Researcher: How can a nanobody grip a surface that mixes aromatic rings, amides and charges across helix, strands and loops? The target is a DUF2188 domain-containing protein from Bacillales.

Its sequence: MANNKNIQSEEQKQYFKDRAGTDDARFHVVPHDEEGWAVKKEGEEEPEYTAGSQSDAVEEAKRMAEEAGTMAILHNEDGKIEDLLNYEDK

The starting nanobody: EVQLVESGGGLVQAGGSLRLSCAASGFIFRINLMGWYRQAPGKQRVVVASILDDGITYYPDSVKGRFTISRDNAKNTVYLQMNSLKPEDTAVYYCAKYDLIMLDIEHWGQGTQVTVSS

Modelled complex:
């Protein structure tokens, strides 16, 4: 579902992107139409990682989130959030 | 299904205050990014406040110092405290939920009317 039609201010978008450009940005494991599964950092259009299996994407998202001290947010095949892996207190 | 239900709008004299509430359901509220937008007749819908999952906030200059967004994760609720209201604040106010990945707006509430009389 997309509702991104030009009603956010550029200043507000920049505040969110500033968080996404830091180690506090969270990682999402999501379905990917061509590659199978992707690990995406919040606010970034390009995946950090892609894999043919969910398990491979999950393992990589865990490594990234743990290293950054943030969360890995796992989505199912329908795109709904199914699990949260929190490394923020490590 | 995601639901956002605004309340607390109404008629108020200039210089007065209102507190809007947005009751949220159908998603994991505590990790989400939320916002308040407003739309005056014939104008575009514009942001008046945003709040991150950790409580960091954003305001445009037009409302900074007068409006305060807050959240209560235990109640799945976002608030907008509006003080020192002016006639130019008259608008329909909408609660919004952001897409966590693209950071654009994913869902809108139905809106609540705020009318500020001079």
């Amino acid at each position: 579902m997309a509702n991104n039609k030009n009603i956010q201010s550029e200043e507000q978008k920049q505040y969110f992107k500033d968080r996404a450009g830091t180690d506090d940005a969270r990682f999402h494991v999501v379905p990917h139409d061509e590659e199978g599964w992707a690990v995406k950092k919040e606010g970034e259009e390009e995946p950090e990682y892609t894999a043919g299996s969910q398990s491979d994407a999950v393992e990589e998202a865990k490594r990234m989130a743990e290293e950054a001290g943030t969360m890995a947010i796992l989505h199912n095949e329908d795109g709904k959030i199914e699990d949260l892996l929190n490394y923020e207190d490590k | 299904e995601v639901q956002l239900v605004e309340s607390g709008g109404g008629l108020v004299q200039a210089g007065g205050s209102l507190r809007l509430s947005c009751a949220a359901s159908g998603f994991i509220f505590r990790i989400n990014l939320m916002g308040w937008y407003r739309q005056a007749p014939g104008k575009q819908r514009v942001v008046v406040a945003s709040i991150l999952d950790d409580g960091i906030t954003y305001y445009p200059d037009s409302v900074k110092g007068r409006f305060t967004i807050s959240r209560d994760n235990a109640k799945n609720t976002v608030y907008l405290q509006m003080n020192s209201l002016k006639p130019e604040d008259t608008a329909v106010y909408y609660c919004a939920k952001y897409d966590l990945i693209m950071l654009d707006i994913e869902h809108w509430g139905q809106g609540t009317q705020v009318t500020v009389s001079s």

Modeller: Each group needs a suitable partner, since burying a polar atom unpaired is costly. All structures and binding changes here are computed predictions, not observations. Numbering is sequential along each chain, without an antibody scheme, and residues are the binder's unless assigned to the target.

Researcher: What does the first step, M102T with I105V in CDR3, do?

Modeller: It is expected to help, and both mutations stay. M102 only grazes the target, whereas T102 makes a backbone hydrogen bond with target K13. V105 gives up packing against target I7 and Q8, and hydrogen bonds to target Q12 vanish, but D54 gains a salt bridge to target R19. Neither mutation can be credited alone.

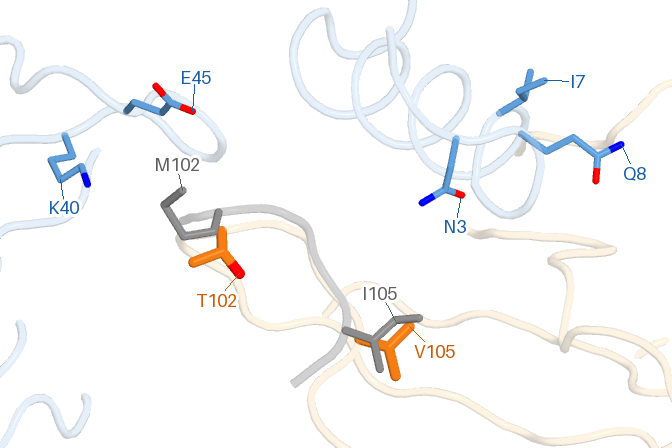
M102T and I105V near target I7, Q8, K40 and E45, with old side chains gray, new ones orange and target residues blue. Throughout, dashed lines are the polar contacts of just the one model drawn; the description keeps to bonds found in a majority of the models.

Researcher: And N32S in CDR1?

Modeller: The modelled interface improves, so serine is kept. Neither residue has a lasting target contact. Elsewhere, S50 regains its hydrogen bond to target Q12 and V105 adds a backbone bond to target Q8, suggesting an indirect effect.

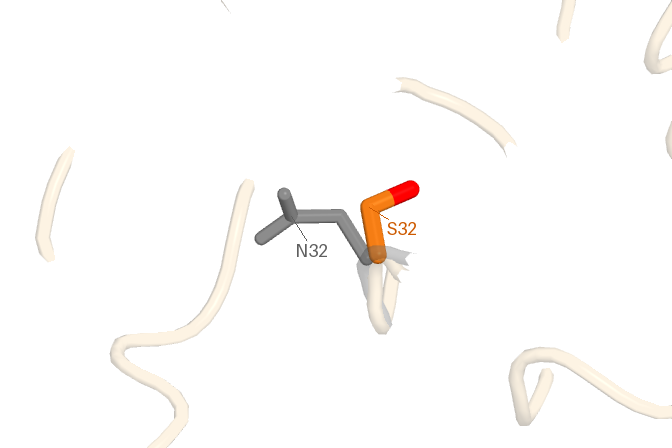
N32S, with no target residue near enough to draw.

Researcher: What about M34L, I56E and E106D, one in each CDR?

Modeller: The combination is superior by the score and becomes the best design so far. Positions 34 and 106 make no stable contact, and E56 merely brushes target Y15, where I56 packs. The contacts don't explain the gain.

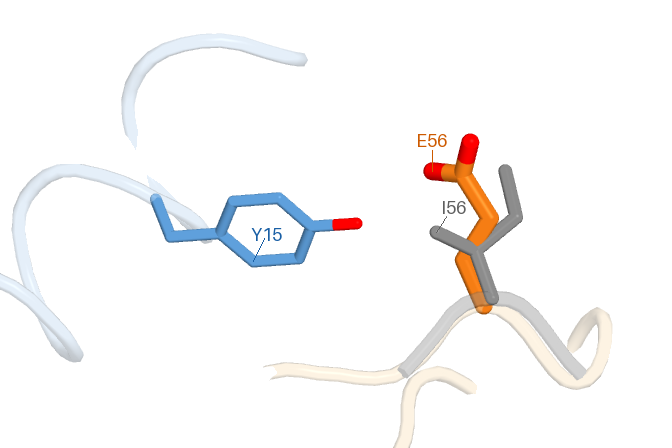
I56E beside target Y15.

Researcher: D53E keeps the charge in CDR2. How does it fare?

Modeller: It is predicted to bind more weakly, so aspartate stays. Both acids form salt bridges with target R19 and R26, but neighbouring D54 loses its bridge to that R19. The extra methylene may unsettle the loop.

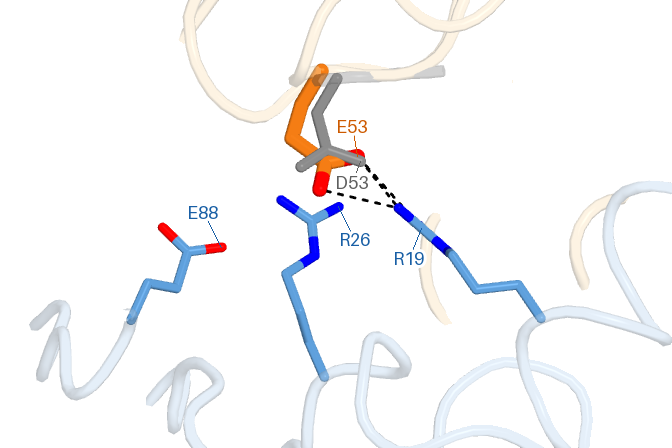
D53E with target R19, R26 and E88.

Researcher: What happens with T102Y?

Modeller: That is expected to hurt badly and is dropped. Tyrosine only skims target K13 and K40, and both the backbone bond at 102 and D54's salt bridge disappear. The ring may shift the backbone out of position.

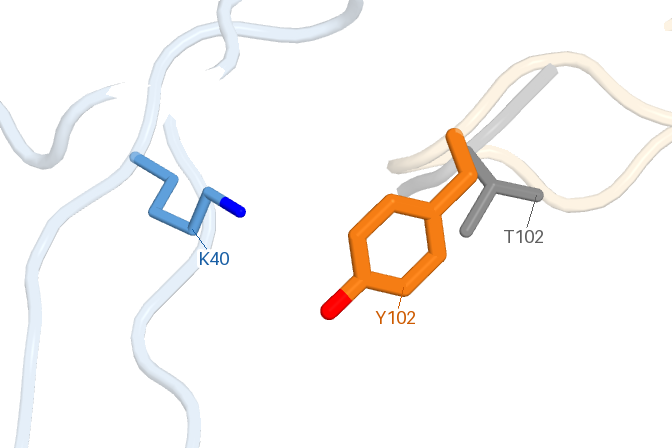
T102Y near target K40.

Researcher: And D53S together with L100I in CDR3?

Modeller: The modelled interface deteriorates sharply, so neither is kept. Serine hydrogen-bonds to target R26 but forfeits the salt bridges. I100 still rests against target H28 and adds a backbone bond there. Lost charge is a plausible cause, though this step doesn't isolate it.

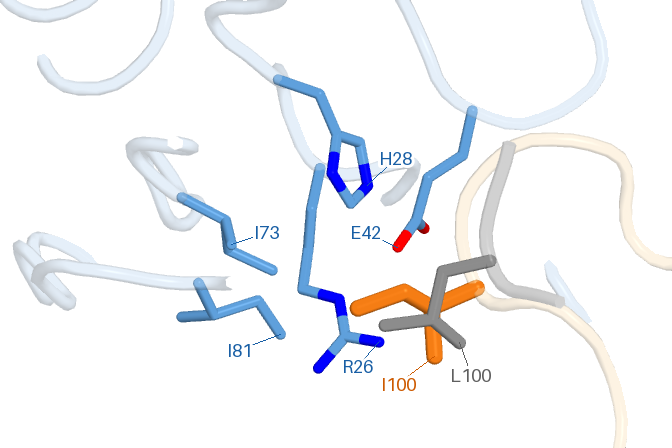
L100I among target R26, H28, E42, I73 and I81.

Researcher: How about D54W and T57M in CDR2, plus L103Y in CDR3?

Modeller: They are predicted to be very damaging and are discarded. W54 trades a salt bridge for packing against target R19, while M57 preserves the backbone bond to target Y15. Y103 reaches target E42 and bonds to target Q8, but leaves target K13. S50 also loses target Q12, so blame is hard to assign.

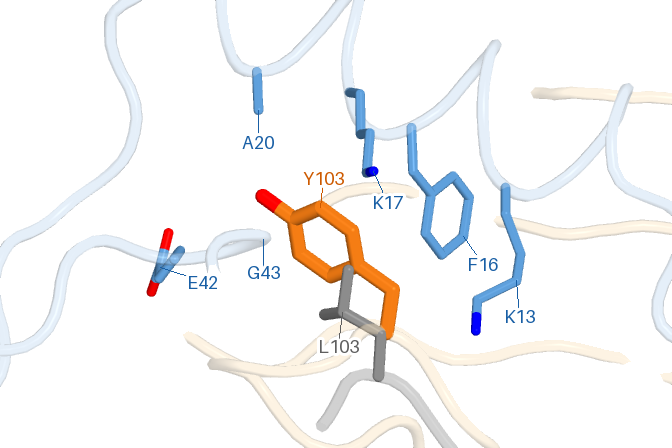
L103Y among target K13, F16, K17, E42 and G43.

Researcher: What of D53Y, L100T and L103I?

Modeller: This set is far inferior by the score and is left behind. It alters residues that pair with the target's arginines and lie against its H28 and F16. No reliable binding arrangement emerges, so the new contacts are unknown.

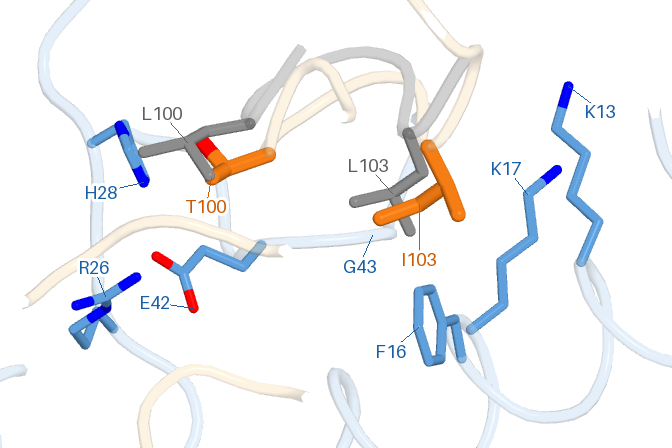
L103I and L100T with target K13, F16, K17 and H28.

Researcher: Suppose D53Q comes with the reversal E56I?

Modeller: Much weaker binding is predicted, so both acids remain. Glutamine lies against target R26 without the salt bridges, and I56 hardly reaches target Y15 and R19. S50's hydrogen bond goes too. With the earlier variants, this suggests position 53 needs both negative charge and short reach.

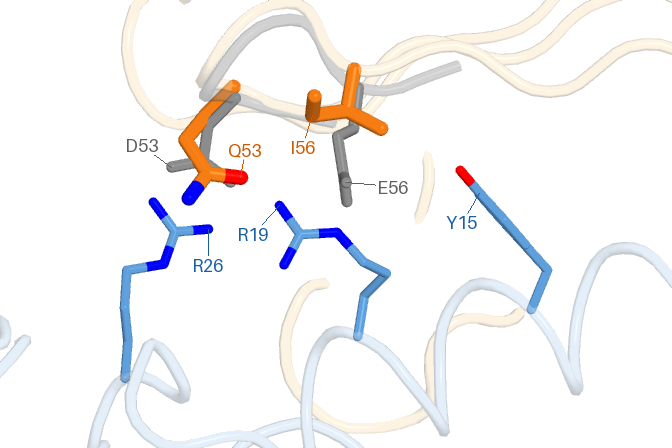
D53Q and E56I near target Y15, R19 and R26.

Researcher: And S50G in CDR2 with L103F?

Modeller: The pair is expected to hurt greatly and isn't adopted. Glycine lacks the hydroxyl that bonds to target Q12. F103 keeps leucine's partners and adds target E42, while I101 slips off target H75. Either the missing hydroxyl or the larger ring could be responsible.

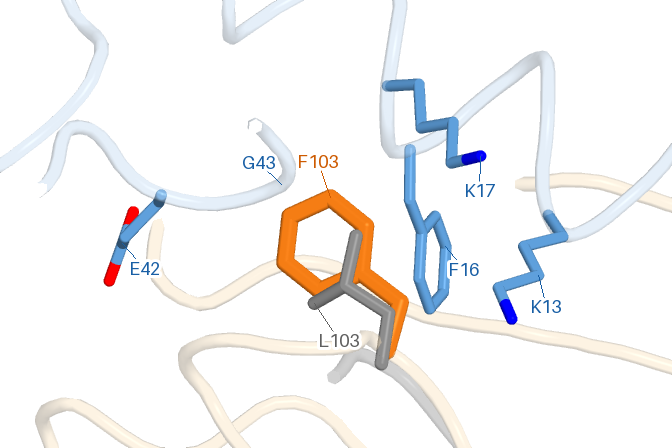
L103F with target K13, F16, K17, E42 and G43.

Researcher: What do I31A in CDR1 and I101Y in CDR3 give?

Modeller: A far inferior design by the score, so both isoleucines stay. They cover the target's strands, I31 at its M71 and L84, and I101 at its H28, V30 and H75. Shrinking one and enlarging the other may spoil that fit, but the mutant can't be placed with confidence.

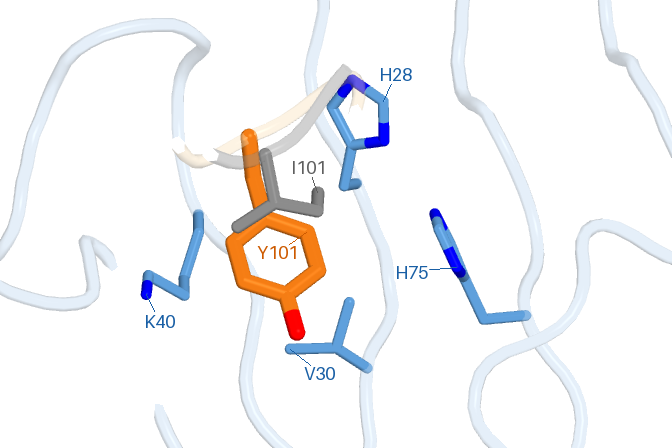
I101Y near target H28, V30, K40 and H75.

Researcher: How do L33Y in CDR1 and Y58L in CDR2 compare?

Modeller: They are predicted to be damaging, and neither carries forward. Y33 keeps touching target F16 and adds hydrogen bonds to target R26 and E42. L58, however, loses both packing and a hydrogen bond with target E11. New polar bonds may not repay the cost of displacing water.

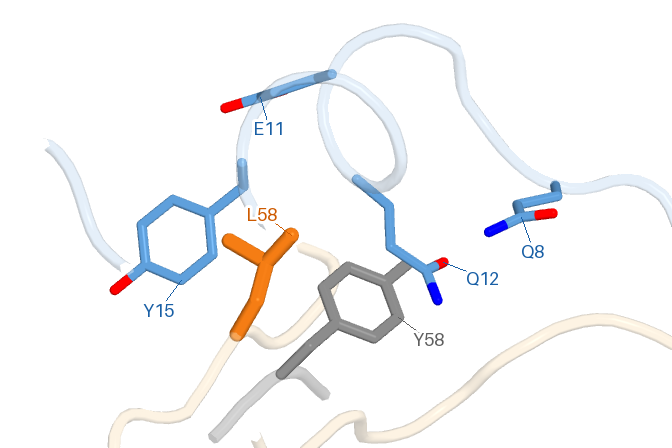
Y58L beside target Q8, E11, Q12 and Y15.

Researcher: And L52Q with Y58W, both in CDR2?

Modeller: This variant is predicted to bind more tightly and becomes the best design so far. L52 packs against target F16 and R19; glutamine keeps the former contact and hydrogen-bonds to target Y15 and R19. W58 loses tyrosine's hydrogen bond but still covers target E11, Q12 and Y15. A broad ring may matter more there than a hydroxyl, though the mutations aren't separated.

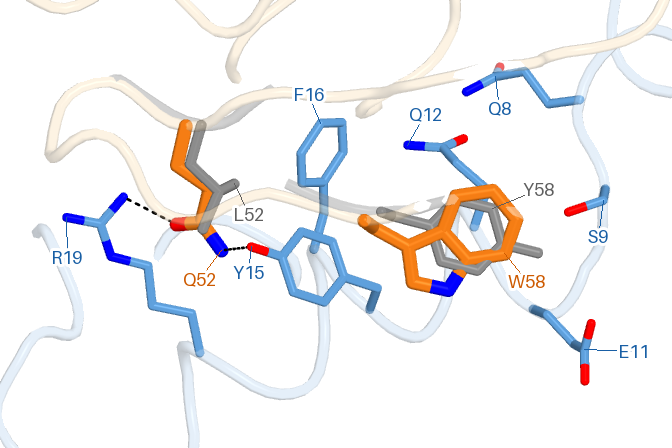
Y58W and L52Q with target E11, Q12, Y15, F16 and R19.

Researcher: What does S50H do by itself?

Modeller: The modelled interface deteriorates severely, so serine stays. Histidine touches target Q12, Y15 and F16 but lacks serine's hydrogen bond, and Q52 loses its bond to target Y15. The site seems to suit a small polar group.

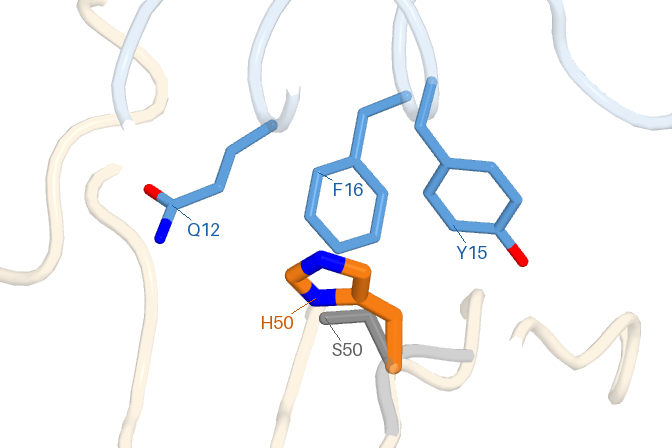
S50H beside target Q12, Y15 and F16.

Researcher: What about I31L, S50V and, in CDR3, Y98T?

Modeller: Together they are predicted to be highly damaging and are set aside. They reshape a strand contact and remove the hydroxyl and ring facing target Q12. The predicted complex is too uncertain to show what replaces those contacts.

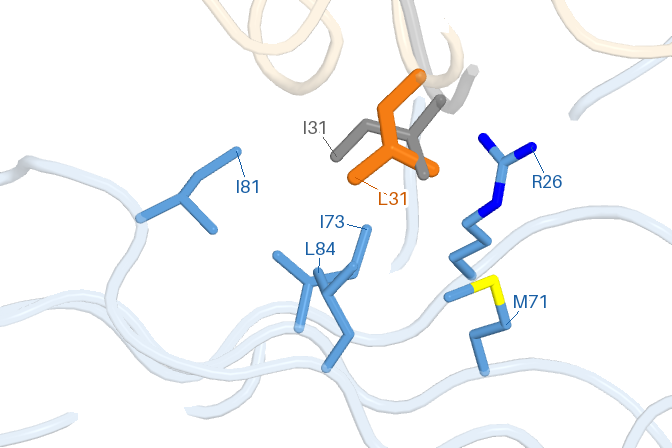
I31L among target R26, M71, I73, I81 and L84.

Researcher: And Y98L alone?

Modeller: It is predicted to bind much more weakly, so tyrosine remains. Y98 spans target Q8, Q12 and F16, whereas leucine reaches only the phenylalanine. Framework Y37 gains a hydrogen bond to target Q12, apparently too little to replace the ring's coverage.

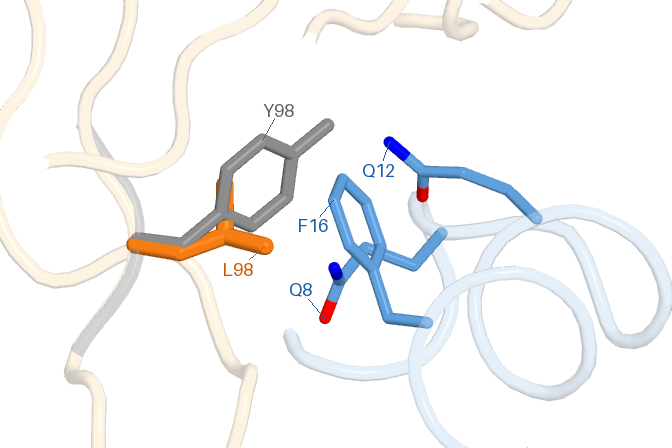
Y98L with target Q8, Q12 and F16.

Researcher: Which design is best overall?

Modeller: The one carrying N32S, M34L, L52Q, I56E, Y58W, M102T, I105V and E106D. It is far superior to the start by the score, with a confidently predicted interface.

Its sequence: EVQLVESGGGLVQAGGSLRLSCAASGFIFRISLLGWYRQAPGKQRVVVASIQDDGETWYPDSVKGRFTISRDNAKNTVYLQMNSLKPEDTAVYYCAKYDLITLDVDHWGQGTQVTVSS

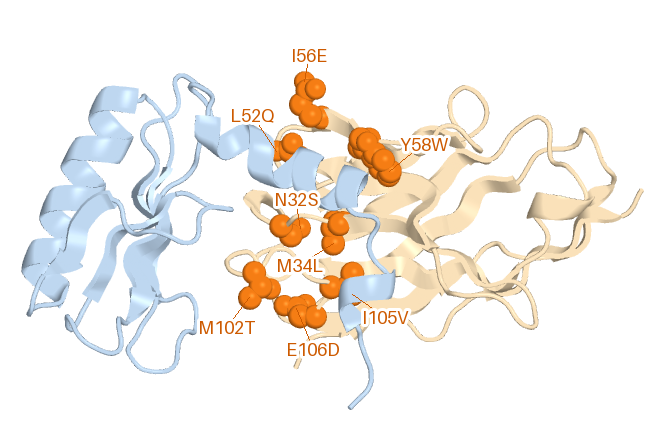
The whole complex, target pale blue and binder pale orange, with side chains changed from the start as orange spheres.

Researcher: So what does this target want from a binder?

Modeller: Along the target's helix, around its Q12, Y15 and F16, the predictions favor aromatic rings at binder positions 58 and 98, a small hydroxyl at 50 and a hydrogen-bonding amide at 52. They favor aspartate at 53 for target R19 and R26, and threonine at 102, with its backbone bond to target K13. Aliphatic I31, L100 and I101 cover the strands, and L103 lies between helix and loop, though evidence for these, as for 52 and 58, comes only from combined mutations.

Single mutations argue against lengthening the acid at 53, putting histidine at 50 or tyrosine at 102, and replacing the ring at 98 with leucine. Less directly, the predictions disfavor a neutral residue at 53 and aromatic bulk at 103.